Engineer: The target is the DUF4926 domain-containing protein from Gammaproteobacteria.
Target sequence: MPYTKCSQCGEEFHLRITSDDSLKDLKGKEESGRVHCIGCFKSIKEYDVVKVIKLNKNVPEAKVGDIGAVVMVYGNQEFEVECVLKNGYTKWLGTFTKSQLKWVQPPPELNT
Starting binder sequence: QQLFIARLRLFKKTGNTGITIILYIIFIILREKLIKILQKEGINDPYITIRYKIEIYKFIKKIMKKLKKQ

Predicted complex (target, then binder):
Amino acid sequence: MPYTKCSQCGEEFHLRITSDDSLKDLKGKEESGRVHCIGCFKSIKEYDVVKVIKLNKNVPEAKVGDIGAVVMVYGNQEFEVECVLKNGYTKWLGTFTKSQLKWVQPPPELNT
Amino acid sequence: QQLFIARLRLFKKTGNTGITIILYIIFIILREKLIKILQKEGINDPYITIRYKIEIYKFIKKIMKKLKKQ
Repeated sequence: MPYTKCSQCGEEFHLRITSDDSLKDLKGKEESGRVHCIGCFKSIKEYDVVKVIKLNKNVPEAKVGDIGAVVMVYGNQEFEVECVLKNGYTKWLGTFTKSQLKWVQPPPELNT
Repeated sequence: QQLFIARLRLFKKTGNTGITIILYIIFIILREKLIKILQKEGINDPYITIRYKIEIYKFIKKIMKKLKKQ
């Protein structure tokens, strides 16, 4: 059962799907000899939740693994991201490239 | 302090310094309301906090879009 590493973020995952759910629950993608996990493969849209996977010299407070929300999109390659502390204050806010981010999930829903 | 400058940069896309300052004041007011709600409700879930922040940004962007169409 082969594990592979994502070319973008380095996270290990199973590329091959052995169930009938392969069309709905892809864990990653292989193209042109490169392997990407779903989070690195997926396009990032406004208000998506993202994770920092590479350091950004222009946002020195951002650490790899930080979670943020996309608050603005600049074309297809640049994203304004805000990392929010659970107390409501901002840890950092700045512009990241697609290669520095991993998609995590769509905008969270309120459970009221 | 540096978050203030970063947010001003974001809102400066209107091209008007006065409007940028007004939008920032509105953002601060809405943020303070959010923080008080989180404290009052005892909410510690960062994803809920993110969702509320998204709604603040959506409101500000709606105002910015109206100003750009002039």
All structures and outcomes here are computed: each verdict condenses a prediction model's view of the interface, not a laboratory result. The first mutant carries K53R, on helix 3 of the binder. How does it compare with the starting design?

Analyst: It scores far above the start and becomes the incumbent. K53 already forms a salt bridge with target E82, packs against target V84, and hydrogen-bonds to T90 and the backbone of G88. R53 keeps all of that and adds packing against E82. Arginine's larger charged group probably suits this acidic spot better. Elsewhere, binder E32 gains a hydrogen bond to target Y89, while binder I54 loses its packing on A69.

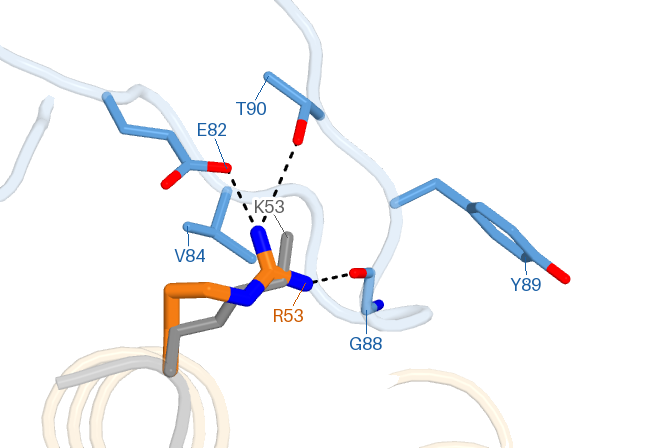
Close-up of K53R, with the old side chain in gray, the new one in orange and target residues E82, V84, G88, Y89 and T90 in blue. In every panel, a dashed line is a polar contact in that particular model; some don't hold up in repeat predictions, and the text doesn't count them.

Engineer: Next is P46R, at the start of helix 3, with R53 in place. What does that replacement do?

Analyst: The score hardly moves, so P46 stays. The proline has only slight contact with target K86. R46 packs on target I67 and hydrogen-bonds to the backbone of V84, and binder N44 now packs on K86. Those contacts look like gains, yet the score doesn't reflect them, and the contacts don't say why.

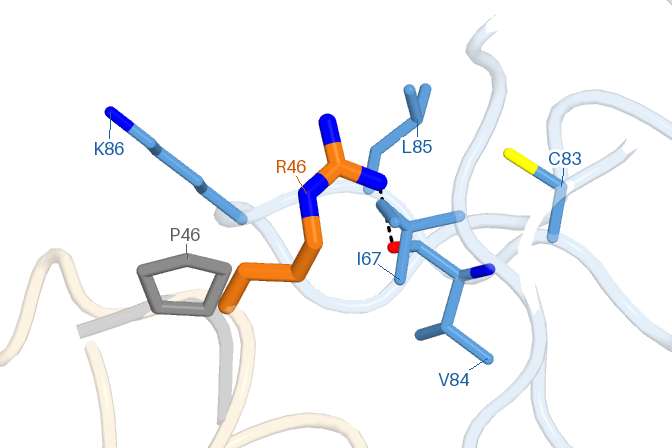
Close-up of P46R, showing target residues I67, C83, V84, L85 and K86.

Engineer: A6R puts a long, charged side chain in place of a tiny one on helix 1. Does the incumbent hold?

Analyst: No, the mutant is superior by the score, and R6 is carried forward. A6 only packs on target L93. R6 keeps that packing and adds hydrogen bonds to the backbone of target N58 and L93. The likely benefit is reach and polarity that alanine lacks. Binder L3 also gains packing on L93, and I54 regains A69.

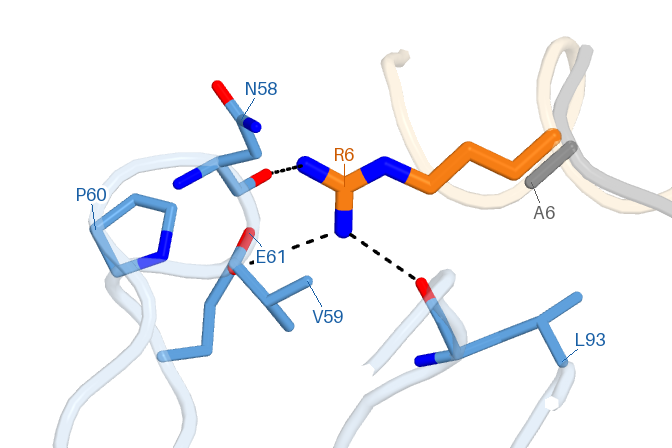
Close-up of A6R, showing target residues N58, V59, P60, E61 and L93.

Engineer: With R53 and R6 both in the incumbent, what about I35V on helix 2?

Analyst: It scores level with the incumbent, and I35 is kept. Both side chains pack on target G88 and Y89. Valine is slightly smaller but still nonpolar, which is presumably enough here.

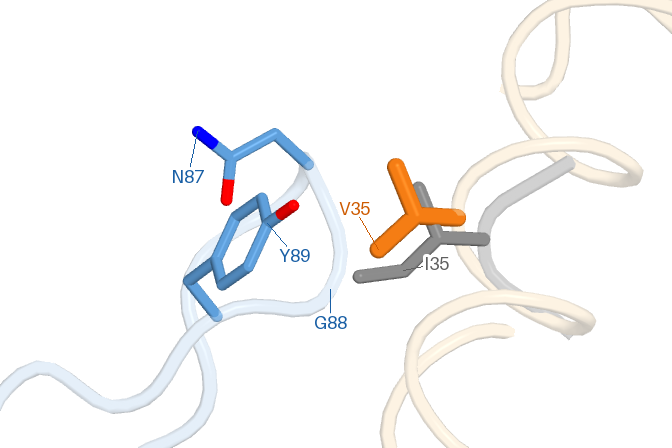
Close-up of I35V, showing target residues N87, G88 and Y89.

Engineer: L38I, also on helix 2, swaps one nonpolar side chain for another of the same size. Any effect?

Analyst: None to speak of, so L38 remains. Leucine sits at the fringe of target K86, N87 and G88, whereas I38 settles against N87. Binder Y57 also gains packing on target Y47, while E32 loses its hydrogen bond to Y89. With such similar side chains, a flat result is unsurprising.

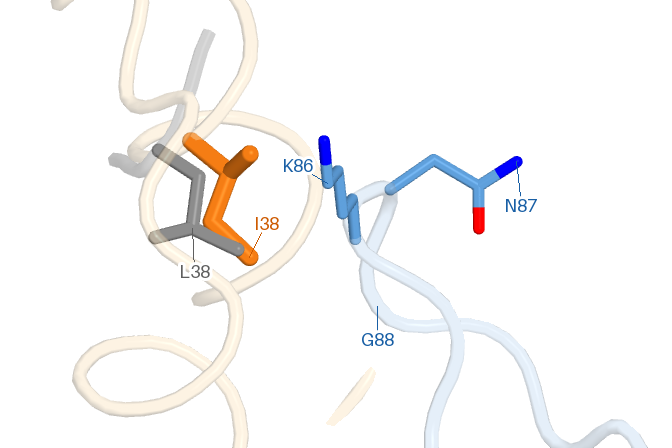
Close-up of L38I, showing target residues K86, N87 and G88.

Engineer: R51A removes a charged side chain from helix 3. Where does that leave the score?

Analyst: About where it was, and R51 stays. In the incumbent, R51 hydrogen-bonds to the backbone of target P108 and packs on P108 and L110. A51 gives up the hydrogen bond but keeps the packing. That bond apparently contributes little to the modelled interaction.

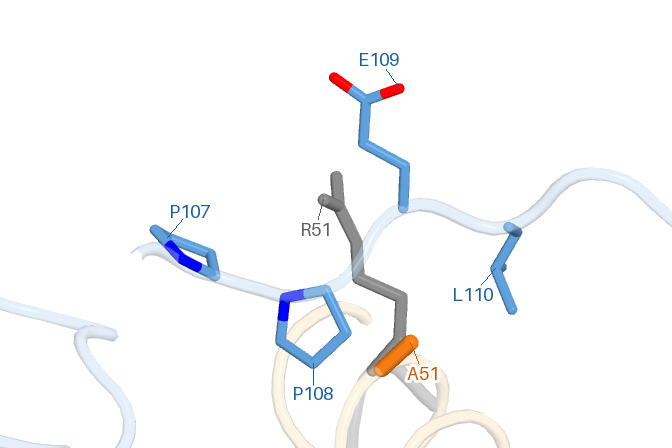
Close-up of R51A, showing target residues P107, P108, E109 and L110.

Engineer: Y47W exchanges one aromatic for a larger one on helix 3. Is bigger better?

Analyst: Not measurably: mutant and incumbent are on a par, and Y47 is retained. The tyrosine packs on target V49, Q105 and P108. W47 holds all three and reaches I67 as well. Either aromatic seems able to cover this patch.

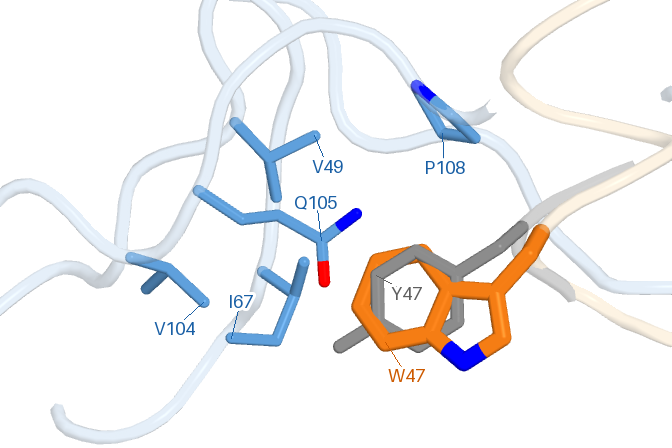
Close-up of Y47W, showing target residues V49, I67, V104, Q105 and P108.

Engineer: E32Q, on helix 2, takes away a negative charge but keeps a polar side chain. What follows?

Analyst: Essentially no change, and E32 stays. Its hydrogen bond to target Y89 disappears, leaving Q32 with only a light touch there, and binder Y57 no longer packs on E82. The score tolerates both losses, so the E32 bond is probably not critical.

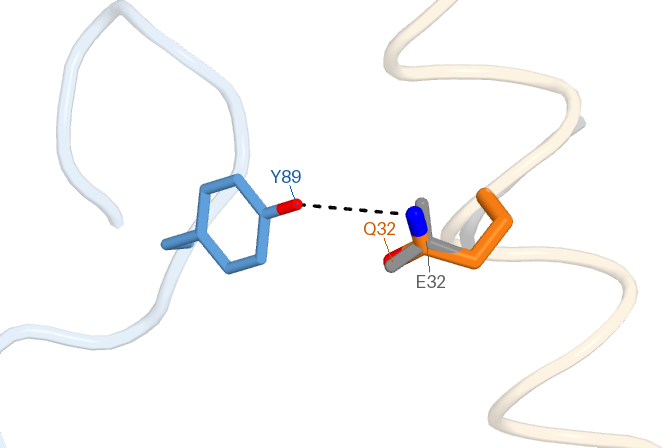
Close-up of E32Q, showing target residue Y89.

Engineer: Back to position 35, this time with I35G, which removes the side chain altogether. Does it match valine's result?

Analyst: It doesn't; this mutant scores below the incumbent, and I35 is kept. The isoleucine's packing on target G88 and Y89 vanishes, and G35 has no lasting contact with the target. New packing by binder K13 on M72 and by Y57 on Y47 doesn't make up for it. Since valine is tolerated, the position seems to need some nonpolar bulk rather than isoleucine itself.

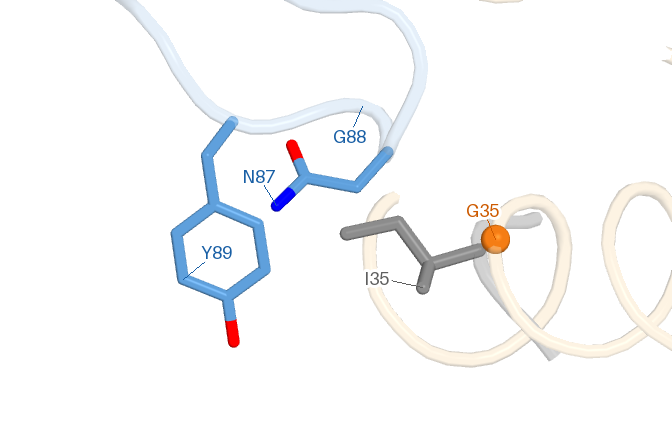
Close-up of I35G, showing target residues N87, G88 and Y89.

Engineer: I50E places a negative charge on helix 3 where a nonpolar side chain was. How does the interface take it?

Analyst: Very badly: the modelled interaction gets much weaker, and I50 stays. The isoleucine packs on target P108. With E50, the prediction no longer settles on a placement it trusts, so the new contacts can't be read. A charged side chain is probably a poor match for this nonpolar surface.

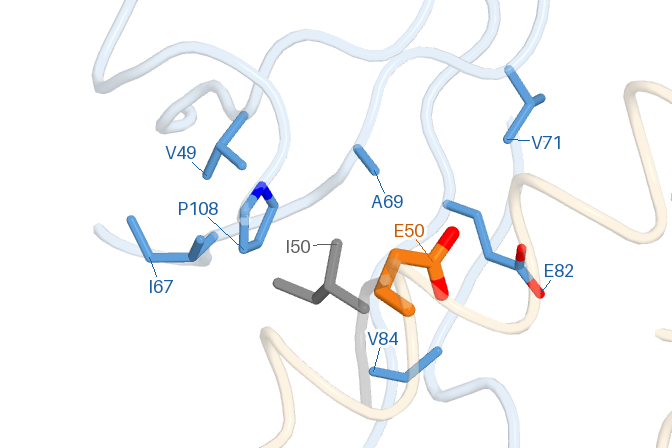
Close-up of I50E, showing target residues V49, I67, A69, V71, E82, V84 and P108.

Engineer: Y57F, on the same helix, removes just a hydroxyl group. Is so small a replacement noticeable?

Analyst: Strongly so. The mutant falls far below the incumbent, and Y57 is kept. Tyrosine packs on target V71 and E82 and hydrogen-bonds to E82; F57 keeps only V71. Losing the polar hydroxyl beside an acidic residue is the likeliest cause. Other contacts shift too: binder L3 loses L93, while K13 gains Y74.

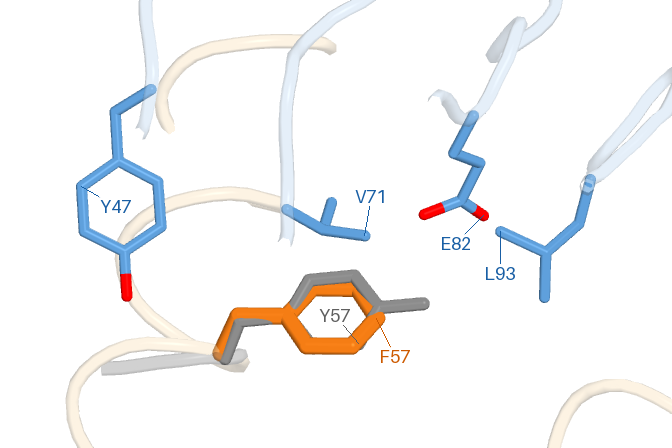
Close-up of Y57F, showing target residues Y47, V71, E82 and L93.

Engineer: Position 51 returns with R51G, which goes a step further than alanine. Does the score finally respond?

Analyst: It stays put, and so does R51. G51 loses the hydrogen bond to the backbone of P108 and most of the packing on target P108 and L110. Binder L10 picks up V71, while K61 drops its hydrogen bond to Y47. Together with the alanine result, this suggests that the side chain at 51 matters little to the prediction.

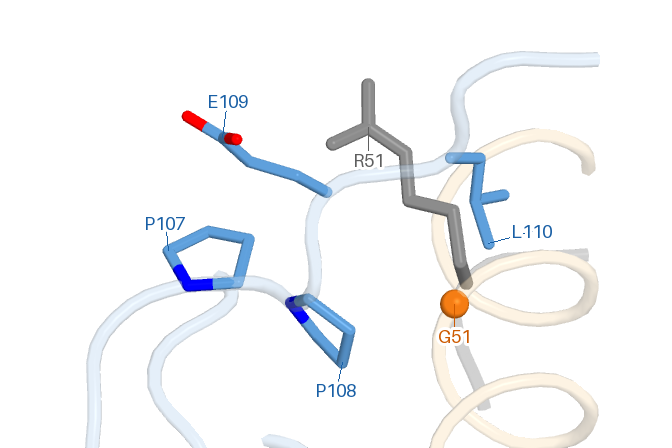
Close-up of R51G, showing target residues P107, P108, E109 and L110.

Engineer: T14L, on helix 1, turns a small polar side chain into a larger nonpolar one. What happens?

Analyst: The mutant scores above the incumbent and replaces it, so L14 now joins R53 and R6. T14 has no steady contact with the target, whereas L14 packs on target M72. Nonpolar against nonpolar is a sensible match. Binder K13 also gains packing on M72 and Y74, which may contribute.

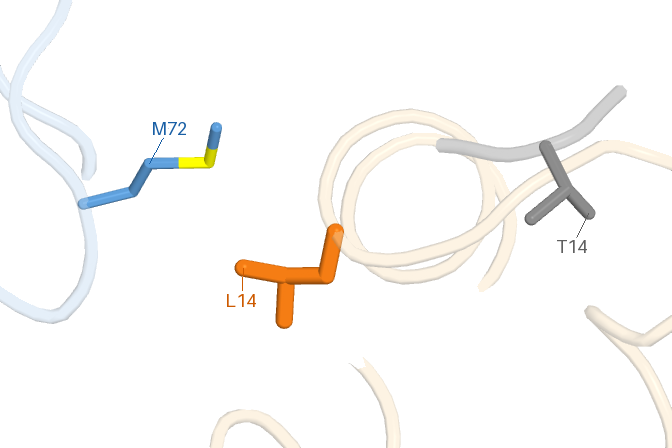
Close-up of T14L, with the old binder laid onto the new pose and target residue M72 shown.

Engineer: On this new incumbent, L3I reshapes a nonpolar side chain near the start of helix 1. Better or worse?

Analyst: Neither; the two are indistinguishable by the score, and L3 stays. Leucine packs on target T90, and I3 covers both T90 and W92. Binder K61 also gains packing on Y47. The replacement preserves size and nonpolar character, which fits the flat result.

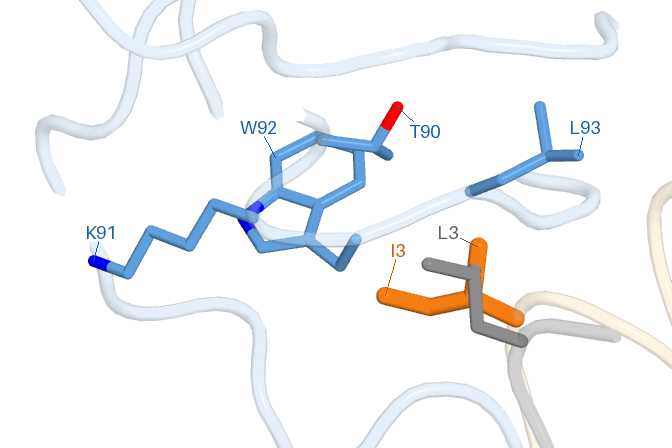
Close-up of L3I, showing target residues T90, K91, W92 and L93.

Engineer: R6Y puts an aromatic where the incumbent has its helix 1 arginine. Can tyrosine do the job?

Analyst: Not according to the prediction: the mutant is inferior by a wide margin, and R6 is kept. In the present incumbent, R6 forms a salt bridge with target E61, hydrogen-bonds to the backbone of N58 and L93, and packs on V59 and L93. Y6 merely grazes L93. Tyrosine has no positive charge to offer E61, a probable part of the loss. Binder L10 also loses L93, though K13 gains a hydrogen bond to Y74.

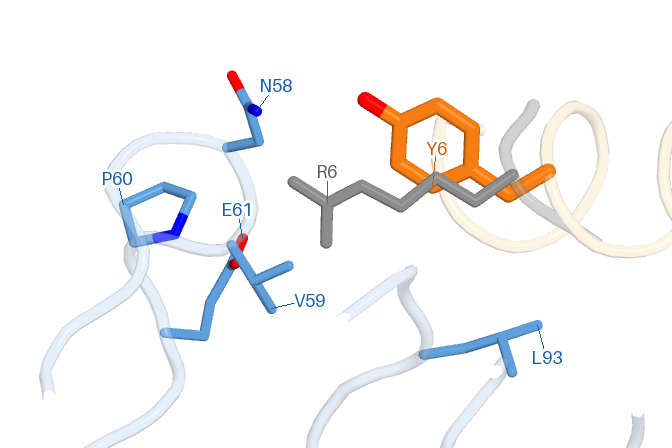
Close-up of R6Y, showing target residues N58, V59, P60, E61 and L93.

Engineer: F27L, on helix 2, trades an aromatic for a smaller nonpolar side chain. Is there a cost?

Analyst: A large one: the mutant scores far below the incumbent, and F27 stays. Yet F27 has only marginal contact with target E82, and L27 has none that lasts. Elsewhere, L10 loses L93, K13 loses M72 and E32 loses its hydrogen bond to Y89. The direct contacts don't account for so large a drop; a role for F27 within the binder itself is possible but not shown.

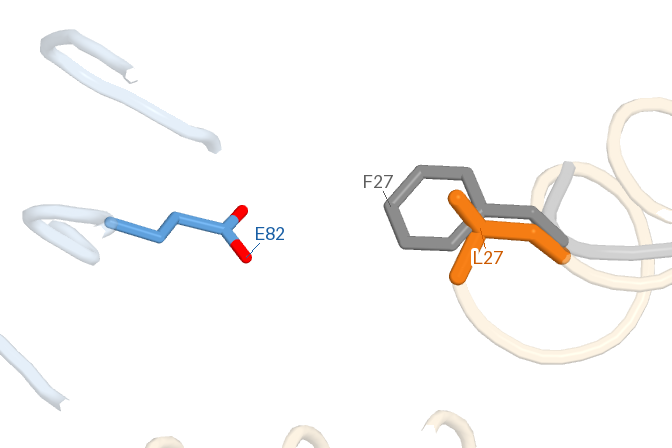
Close-up of F27L, showing target residue E82.

Engineer: R31Q, also on helix 2, removes a positive charge but stays polar. Does the incumbent survive it?

Analyst: Yes, the mutant scores below it, so R31 remains. Arginine packs on target Y89, while Q31 has just faint contact with G88 and T90. E32 again loses its bond to Y89, but E32Q lost that at no cost, so the weaker packing by residue 31 is the likelier reason. New packing by L38 on N87, T49 on K86 and I50 on V84 doesn't compensate.

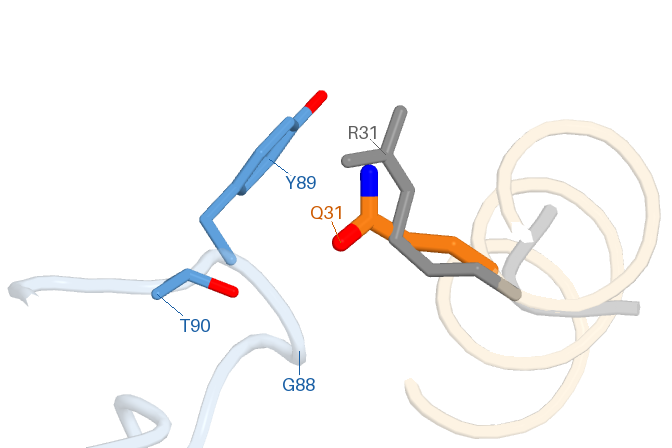
Close-up of R31Q, showing target residues G88, Y89 and T90.

Engineer: Which design ends up on top?

Analyst: The one carrying K53R, A6R and T14L, which scores far above the starting design and has a confidently predicted interface.
Final binder sequence: QQLFIRRLRLFKKLGNTGITIILYIIFIILREKLIKILQKEGINDPYITIRYRIEIYKFIKKIMKKLKKQ

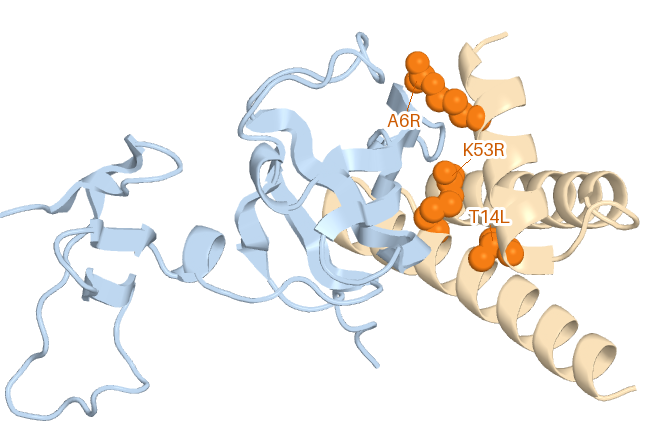
The whole final complex, with the target in pale blue, the binder in pale orange and the side chains that differ from the start as orange spheres.

Engineer: What, then, does this target want from a binder?

Analyst: The predictions favor positive charge facing the target's acidic residues. Arginine at 53 engages E82 and outscores lysine; arginine at 6 engages E61 and the backbone of N58 and L93, and outscores both alanine and tyrosine. Position 57 calls for tyrosine, which pairs nonpolar packing on V71 with a hydrogen bond to E82; phenylalanine manages only the packing.

Elsewhere the surface favors nonpolar side chains: leucine at 14 against M72, isoleucine at 50 against P108, and isoleucine or valine at 35 against G88 and Y89. Arginine at 31, packed on Y89, is preferred to glutamine. Phenylalanine at 27 is also worth keeping, though its contacts don't explain why.

Positions 3, 32, 38, 46, 47 and 51 look tolerant of the replacements tried, and extra contacts there bring no predicted gain. What to avoid is a negative charge at 50, an empty glycine at 35, and the loss of the arginine at 6 or the hydroxyl at 57. Whether any of this holds for real binding remains untested.